Nanobody variants against a bacterial DksA/TraR zinc finger protein

A glutamate on a loop just past the end of a helix marked this site on the target, a bacterial zinc finger DksA/TraR C4-type domain-containing protein. To one side lay the arginine-rich helix, and to the other a loop bearing cysteines and more acidic residues. All structures and outcomes here were computed, with each verdict set by a predicted interface's score and none by experiment.

Target sequence: MPEALTEDEIGVLQRSLLALAEELRSLLSSSQEGARPVDLDEPIGRLSRMDAMQQQSMLRANRVSAQMRLRQAEAAMRRFELDEYGICVECGEDVGFARLEARPEAPFCLQCQSLRESRNT

Starting nanobody sequence: EVQLVESGGGVVQPGGSLRLSCAASGFTFRRSSMYWYRQAAGIERELIASIYIAGRTNYVDSVKGRFTISRDNSENTMYLQMNSLRAEDTGLYYCAASEYLNGGFSFYWGQGTLVTVSS

The two are predicted to dock like this:
């Protein structure tokens, strides 16, 4: 069973969460230019145009994922303010340092996350 | 819009009891964790009791054994039964809710209900 976070662990996770949020904000800010429509030279750029369009599609997908993670990180920072960080929103058990070290924004413990994912097939 | 409306506050003598209610609307109550916070004069608001989606409850040490949080999902209402009240329990009691939706986390506050414990 995961244990409650120590004060040192809380400090580490809060700094990780802030760093994650800043990284995601920077990614979203800098990738906005790369999401523009492809403007390539038609003859020489046919294969290059296809590669650029594929890269643009991947950048747009990455932005959606980053936006989702940023919302989760901001929600986790609010939970610090409310003295609820590290507690599973579903079951009320401790999430545990190991899980939060990997995903400081996680709102659910591993068990509840797995159950939610299996129900959503 | 989200509403959390507390009721049941009042004046009570030490050793007395009160039951607070929090009526909720505008969000999915049964899929939300619910909380009671209290704020005494000159002190920051503190979390005192939680009830999670799966039904587990948590309390701060100062209220354990005296306060009981519960919920009725059919009425979208949370309760706080407060027994053996002490003067230090005096304060403004807030209902709060957390709703996890679309990968995001929304936290809602009520306006508070006043509890005064005095001789």
């Amino acid at each position: 069973m995961p244990e409650a976070l120590t004060e040192d662990e809380i400090g580490v996770l809060q700094r990780s969460l802030l760093a994650l949020a800043e990284e995601l904000r920077s990614l979203l800010s800098s990738s906005q230019e790369g999401a523009r429509p492809v403007d390539l030279d038609e003859p020489i750029g046919r294969l290059s145009r296809m590669d650029a369009m594929q890269q643009q599609s991947m950048l747009r997908a990455n932005r959606v994922s980053a936006q989702m993670r940023l919302r989760q990180a901001e929600a986790a920072m609010r939970r610090f303010e409310l003295d609820e960080y590290g507690i599973c929103v579903e079951c009320g058990e401790d999430v545990g340092f190991a899980r939060l070290e990997a995903r400081p924004e996680a709102p659910f413990c591993l068990q509840c996350q797995s159950l939610r994912e299996s129900r959503n097939t | 819009e989200v509403q959390l409306v507390e009721s049941g506050g009042g004046v009570v003598q030490p050793g007395g009891s009160l039951r607070l209610s929090c009526a909720a609307s505008g969000f999915t109550f049964r899929r939300s964790s619910m909380y009671w916070y209290r704020q005494a004069a000159g002190i920051e608001r503190e979390l005192i009791a939680s009830i999670y989606i799966a039904g587990r409850t948590n309390y701060v040490d100062s209220v354990k054994g005296r306060f009981t949080i519960s919920r009725d999902n059919s009425e979208n209402t949370m309760y706080l039964q407060m027994n053996s009240l002490r003067a230090e329990d005096t304060g403004l009691y807030y209902c709060a809710a957390s709703e996890y939706l679309n990968g995001g986390f929304s936290f809602y506050w009520g306006q508070g209900t006043l509890v005064t414990v005095s001789s």

With each chain numbered sequentially, not by an antibody scheme, that glutamate was E84. At the start, binder S50 and Y52 hydrogen bonded to it, while Y35 and L47 rested against it. CDR2 followed the target loop from I87 to E93, and CDR3 lay along the helix. Each mutant was made from, and compared with, the best design so far, called the working design.

The first mutant, G104->T + F107->D in CDR3, was predicted to strengthen binding. Where the glycine had no steady partner, the threonine lay against target R71 and Q72 and hydrogen bonded to the R71 backbone. Position 107 traded packing on target R78 and L82 for a salt bridge to R78, while binder S33 lost its hydrogen bond to the target V89 backbone. Neither swap could be credited alone, and both entered the working design.

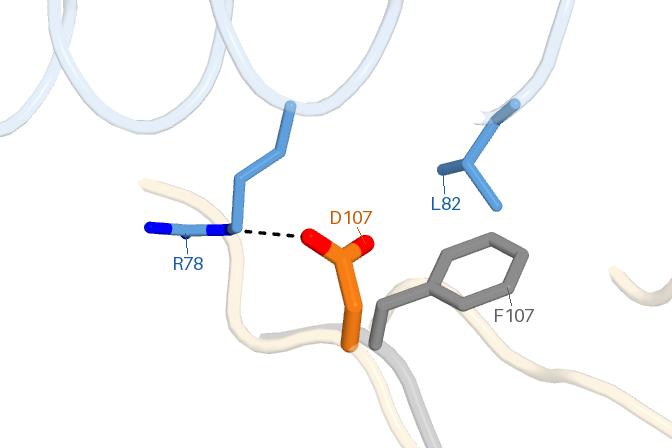
F107->D beside target R78 and L82, with the old side chain gray, the new one orange and target residues blue. In every panel, a dashed line is a polar contact in that particular model; the description keeps to bonds found in a majority of the models.

D107->Q was inferior by the score. The neutral glutamine leaned on target L82 and gave up the salt bridge to R78, which suggested that the charge pair was worth more than this packing.

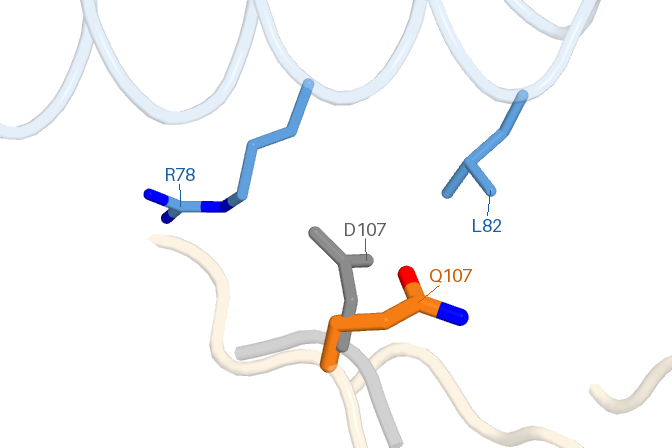
D107->Q with target R78 and L82.

Y52->N, in CDR2, was predicted to weaken binding sharply. The tyrosine had hydrogen bonded to target E84 while lying across I87, V89, C91 and G92. The mutant could not be placed on the target with confidence, so its contacts were unknown, but asparagine was probably too small to cover that surface.

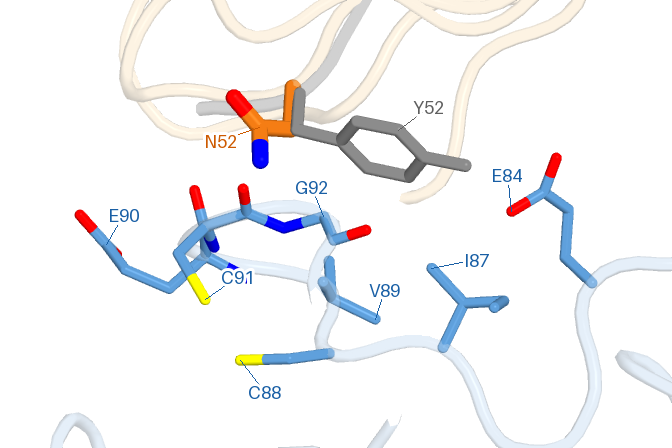
Y52->N laid onto the working design's pose, near target E84 and I87 through G92.

Y52->L was disfavored by the calculation. Leucine only grazed target E84, I87, C88 and V89, and the binder shifted, with its Y35 leaving E84 and its Y37 leaving target L82. Hydrophobicity alone apparently could not replace a flat ring tipped with a hydroxyl.

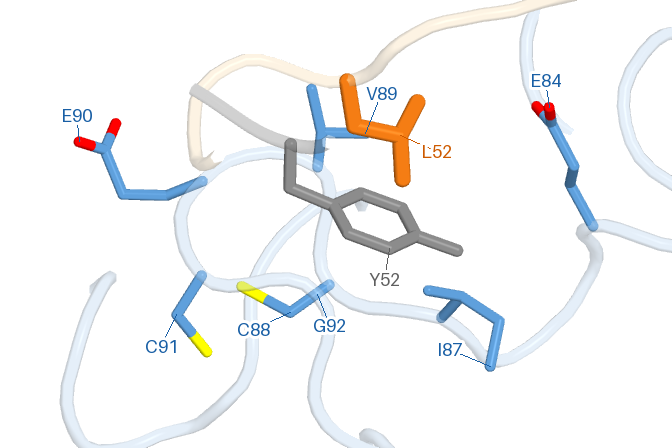
Y52->L with target E84 and I87 through G92.

D107->S was predicted to diminish binding. The small, uncharged serine merely brushed target L82 and seemed to offer nothing in return for the lost salt bridge to R78. The aspartate stayed.

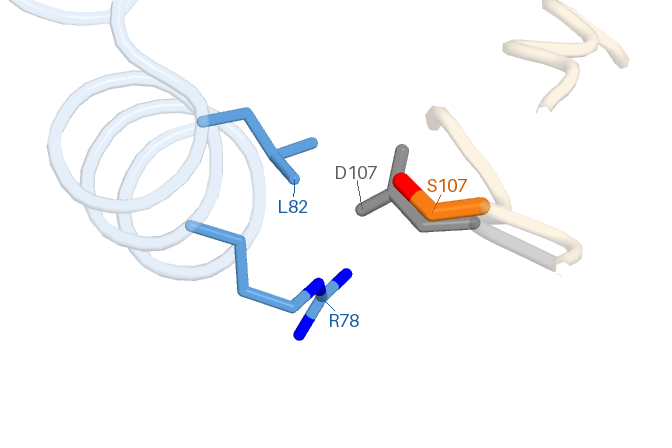
D107->S next to target R78 and L82.

Y52->L + Y100->F, spanning CDR2 and CDR3, was far inferior by the score. In the working design, Y52 had bonded to target E84 and Y100 had rested on target F108 and R116, but the mutant gave no reliable pose. Since Y52->L alone had cost less, losing the Y100 hydroxyl probably added to the damage, at least in this pairing.

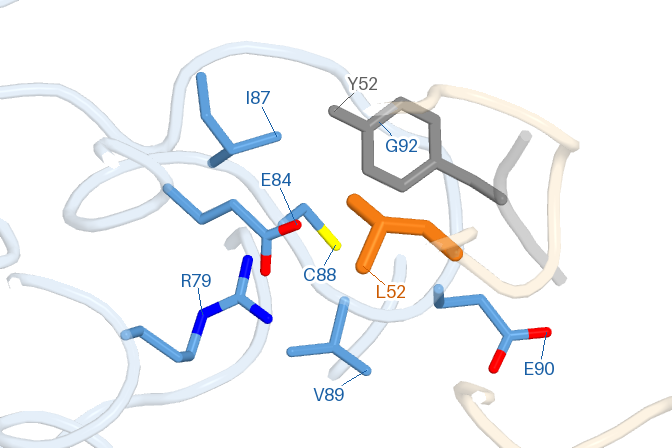
The Y52->L swap of the double mutant, with target residues including R79, E84, I87 and V89.

D107->E was predicted to weaken binding. Glutamate kept the negative charge and still touched target R78, yet formed no salt bridge, and the backbone of binder G103 lost a hydrogen bond to target Q72. The extra methylene likely put the carboxylate out of position, so reach appeared to matter as well as charge.

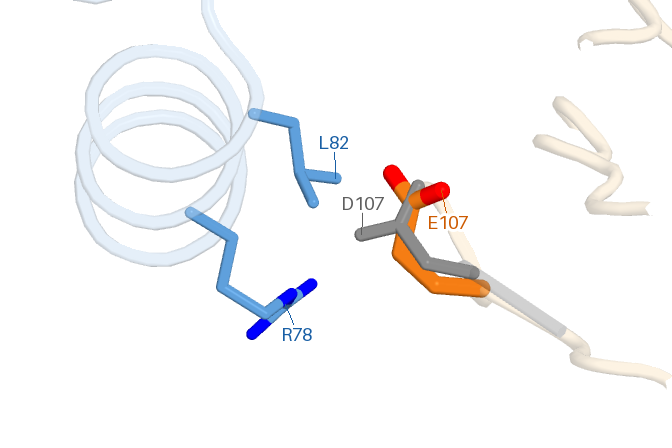
D107->E alongside target R78 and L82.

Y100->M, in CDR3, was disfavored by the calculation. Methionine lay against target F108 and R116 just as tyrosine had, so the contacts did not explain the loss. A rigid ring may suit those flat side chains better than a flexible thioether does.

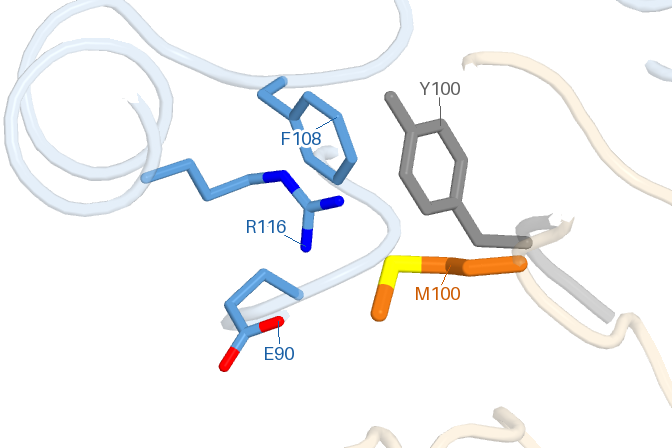
Y100->M among target E90, F108 and R116.

R31->D, in CDR1, was predicted to boost binding. The arginine had no stable contact in the working design, and in the starting design it had sat near the likewise positive target R116. Aspartate formed a salt bridge with R116, the likely source of the gain, and the swap was carried forward.

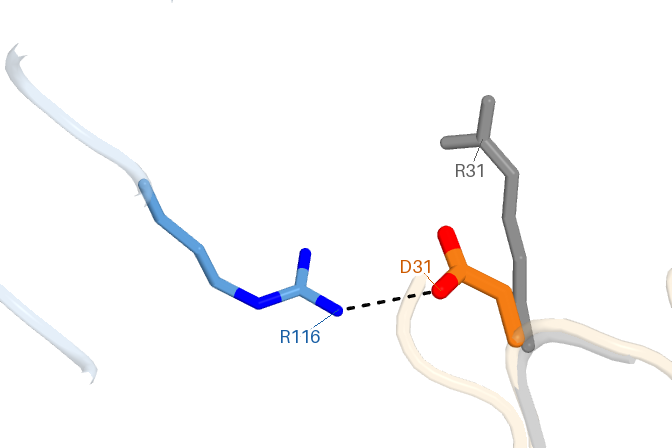
R31->D with target R116.

N102->Y, in CDR3, left the score essentially level. Both side chains only skimmed target M68, so the larger ring found little to rest on. The working design kept its asparagine.

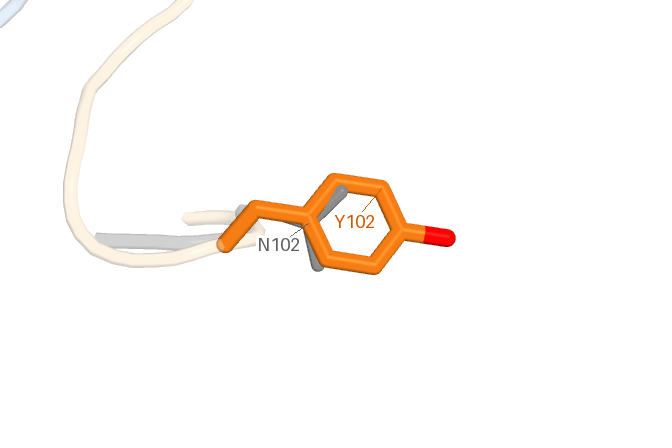
N102->Y, with no target residue close enough to draw.

Y35->A, in CDR1, was superior by the score and joined the working design. The tyrosine had pressed against target E84, whereas alanine hardly reached it, and binder D31 now lay near the like-charged target E90. These contacts did not account for the gain. One possibility was that removing the ring eased crowding around E84.

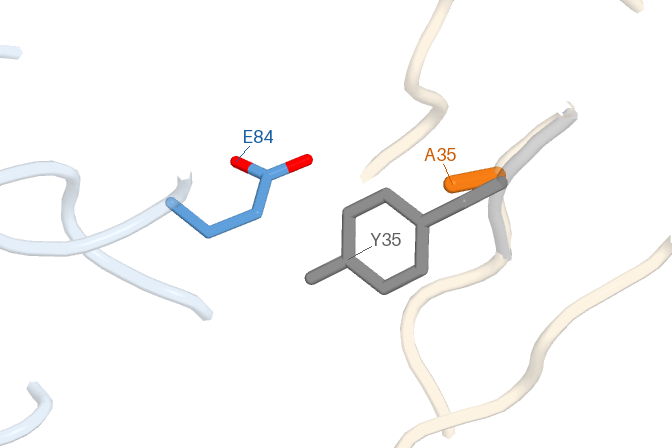
Y35->A beside target E84.

F105->L, in CDR3, was favored by the calculation and was kept. Leucine preserved the backbone hydrogen bond to target R78 and the packing on V89 and P107, while exchanging contact with F108 for contact with R79. Binder S98 also gained a hydrogen bond to R79. The smaller, branched side chain may have let CDR3 settle better against the helix.

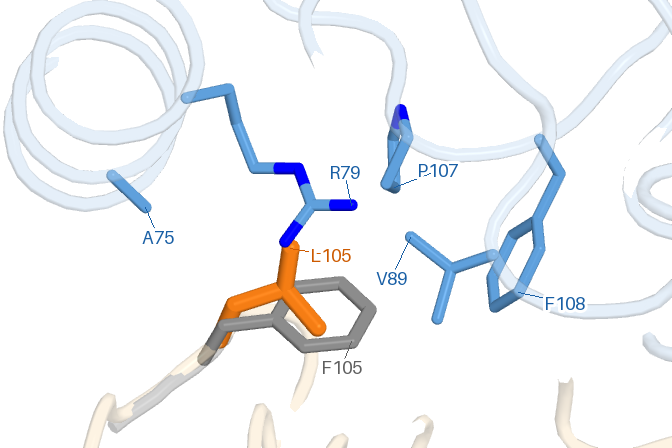
F105->L among target A75, R79, V89, P107 and F108.

D107->F, which restored the starting residue, made no appreciable difference to predicted binding. The ring spread over target A75, R78, R79 and L82, but the salt bridge was lost, along with the hydrogen bonds from binder S98 and L105. Broad packing seemingly balanced those losses, as the limited contacts of glutamine, serine and glutamate had not in an earlier background. D107 was retained.

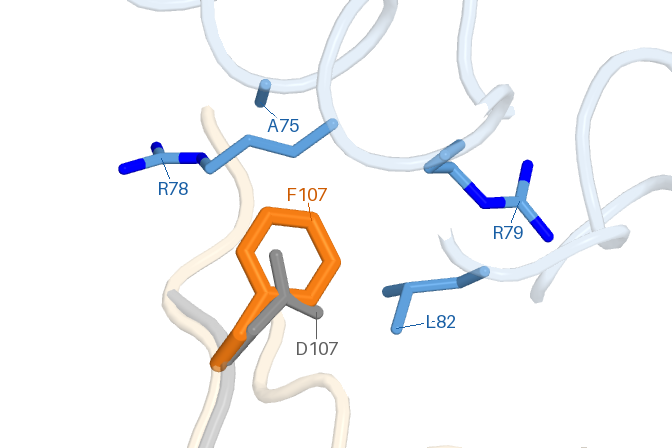
D107->F with target A75, R78, R79 and L82.

T104->R was predicted to diminish binding. The arginine still lay against target R71, but it lost the threonine's hydrogen bond to that residue's backbone and brought like charges together. Either change could have contributed.

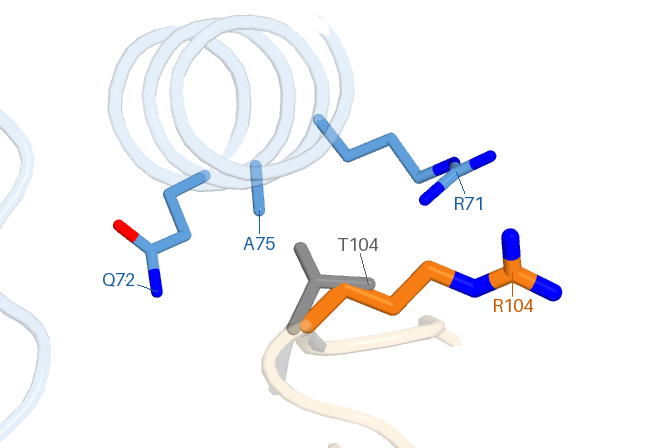
T104->R near target R71, Q72 and A75.

N102->D was neither favored nor disfavored, and was not adopted. Like asparagine, aspartate made only glancing contact with target M68, and its charge found no partner.

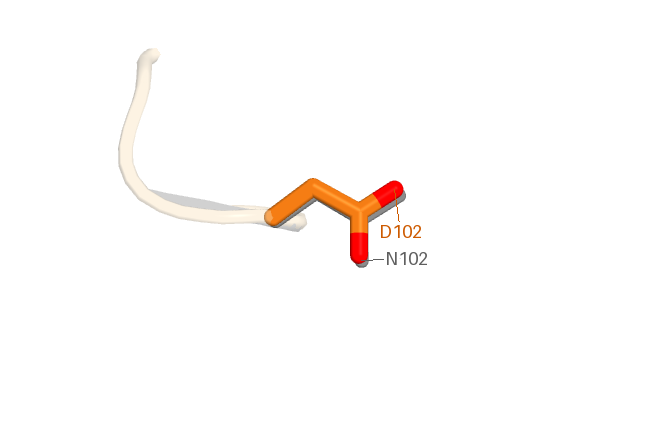
N102->D, with no target residue near enough to be shown.

R30->S, in CDR1, left predicted binding about where it was. Neither residue held a lasting contact with the target, which probably explained the indifference, and R30 remained.

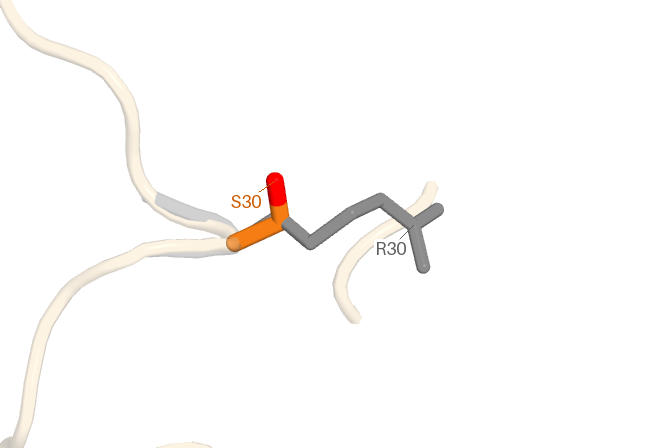
R30->S, with no target residue within drawing range.

S50->R, in CDR2, was strongly disfavored by the calculation. Arginine replaced the serine's hydrogen bond to target E84 with a salt bridge, and binder D107 gained another with target R79. However, binder L47 came away from target D83 and E84, and binder T104 lost its bond to the target R71 backbone. The long side chain probably crowded the site, costing more than the new charge pairs returned.

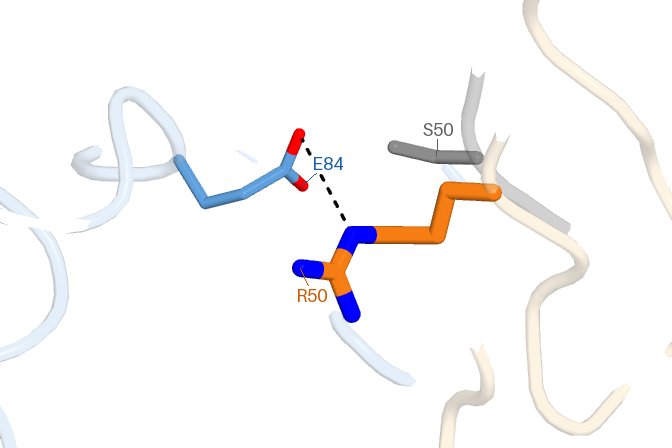
S50->R beside target E84.

The best design overall was the working design reached with F105->L. It carried R31->D + Y35->A + G104->T + F105->L + F107->D, was far superior to the start by the score, and had a confidently predicted interface.

Final nanobody sequence: EVQLVESGGGVVQPGGSLRLSCAASGFTFRDSSMAWYRQAAGIERELIASIYIAGRTNYVDSVKGRFTISRDNSENTMYLQMNSLRAEDTGLYYCAASEYLNGTLSDYWGQGTLVTVSS

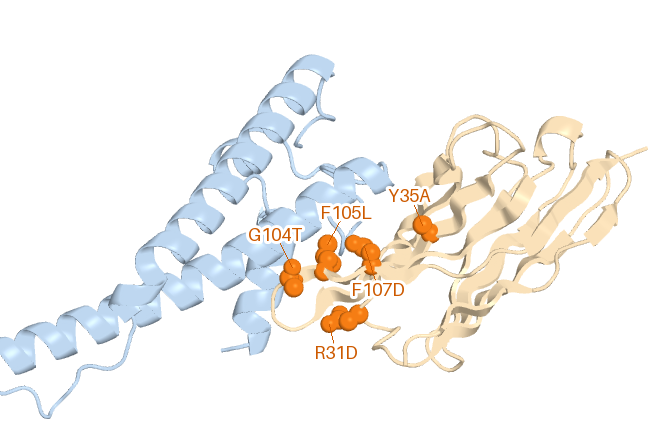
The whole final complex, with the target pale blue, the binder pale orange and side chains that differ from the start as orange spheres.

The predictions favored a binder that met target E84 and the adjoining loop with a tyrosine at 52, a small hydrogen bonding residue at 50 and little bulk at 35. Along the target helix, they favored threonine over arginine at binder 104, leucine over phenylalanine at 105, and either an aspartate paired with target R78 or a broadly packed phenylalanine at 107. Near target R116, they preferred aspartate at binder 31 and tyrosine at 100. The modelled interface also included contacts from positions that were never varied: the binder I53 and A54 backbones with target E90, binder R56 with target E93, and binder Y37 and W109 with target L82.

The calculations argued against arginine at binder 50 or 104, against giving up the ring at 52 or 100, and against glutamine, serine or glutamate at 107. Binder positions 30 and 102 tolerated the swaps tried but offered no predicted gain.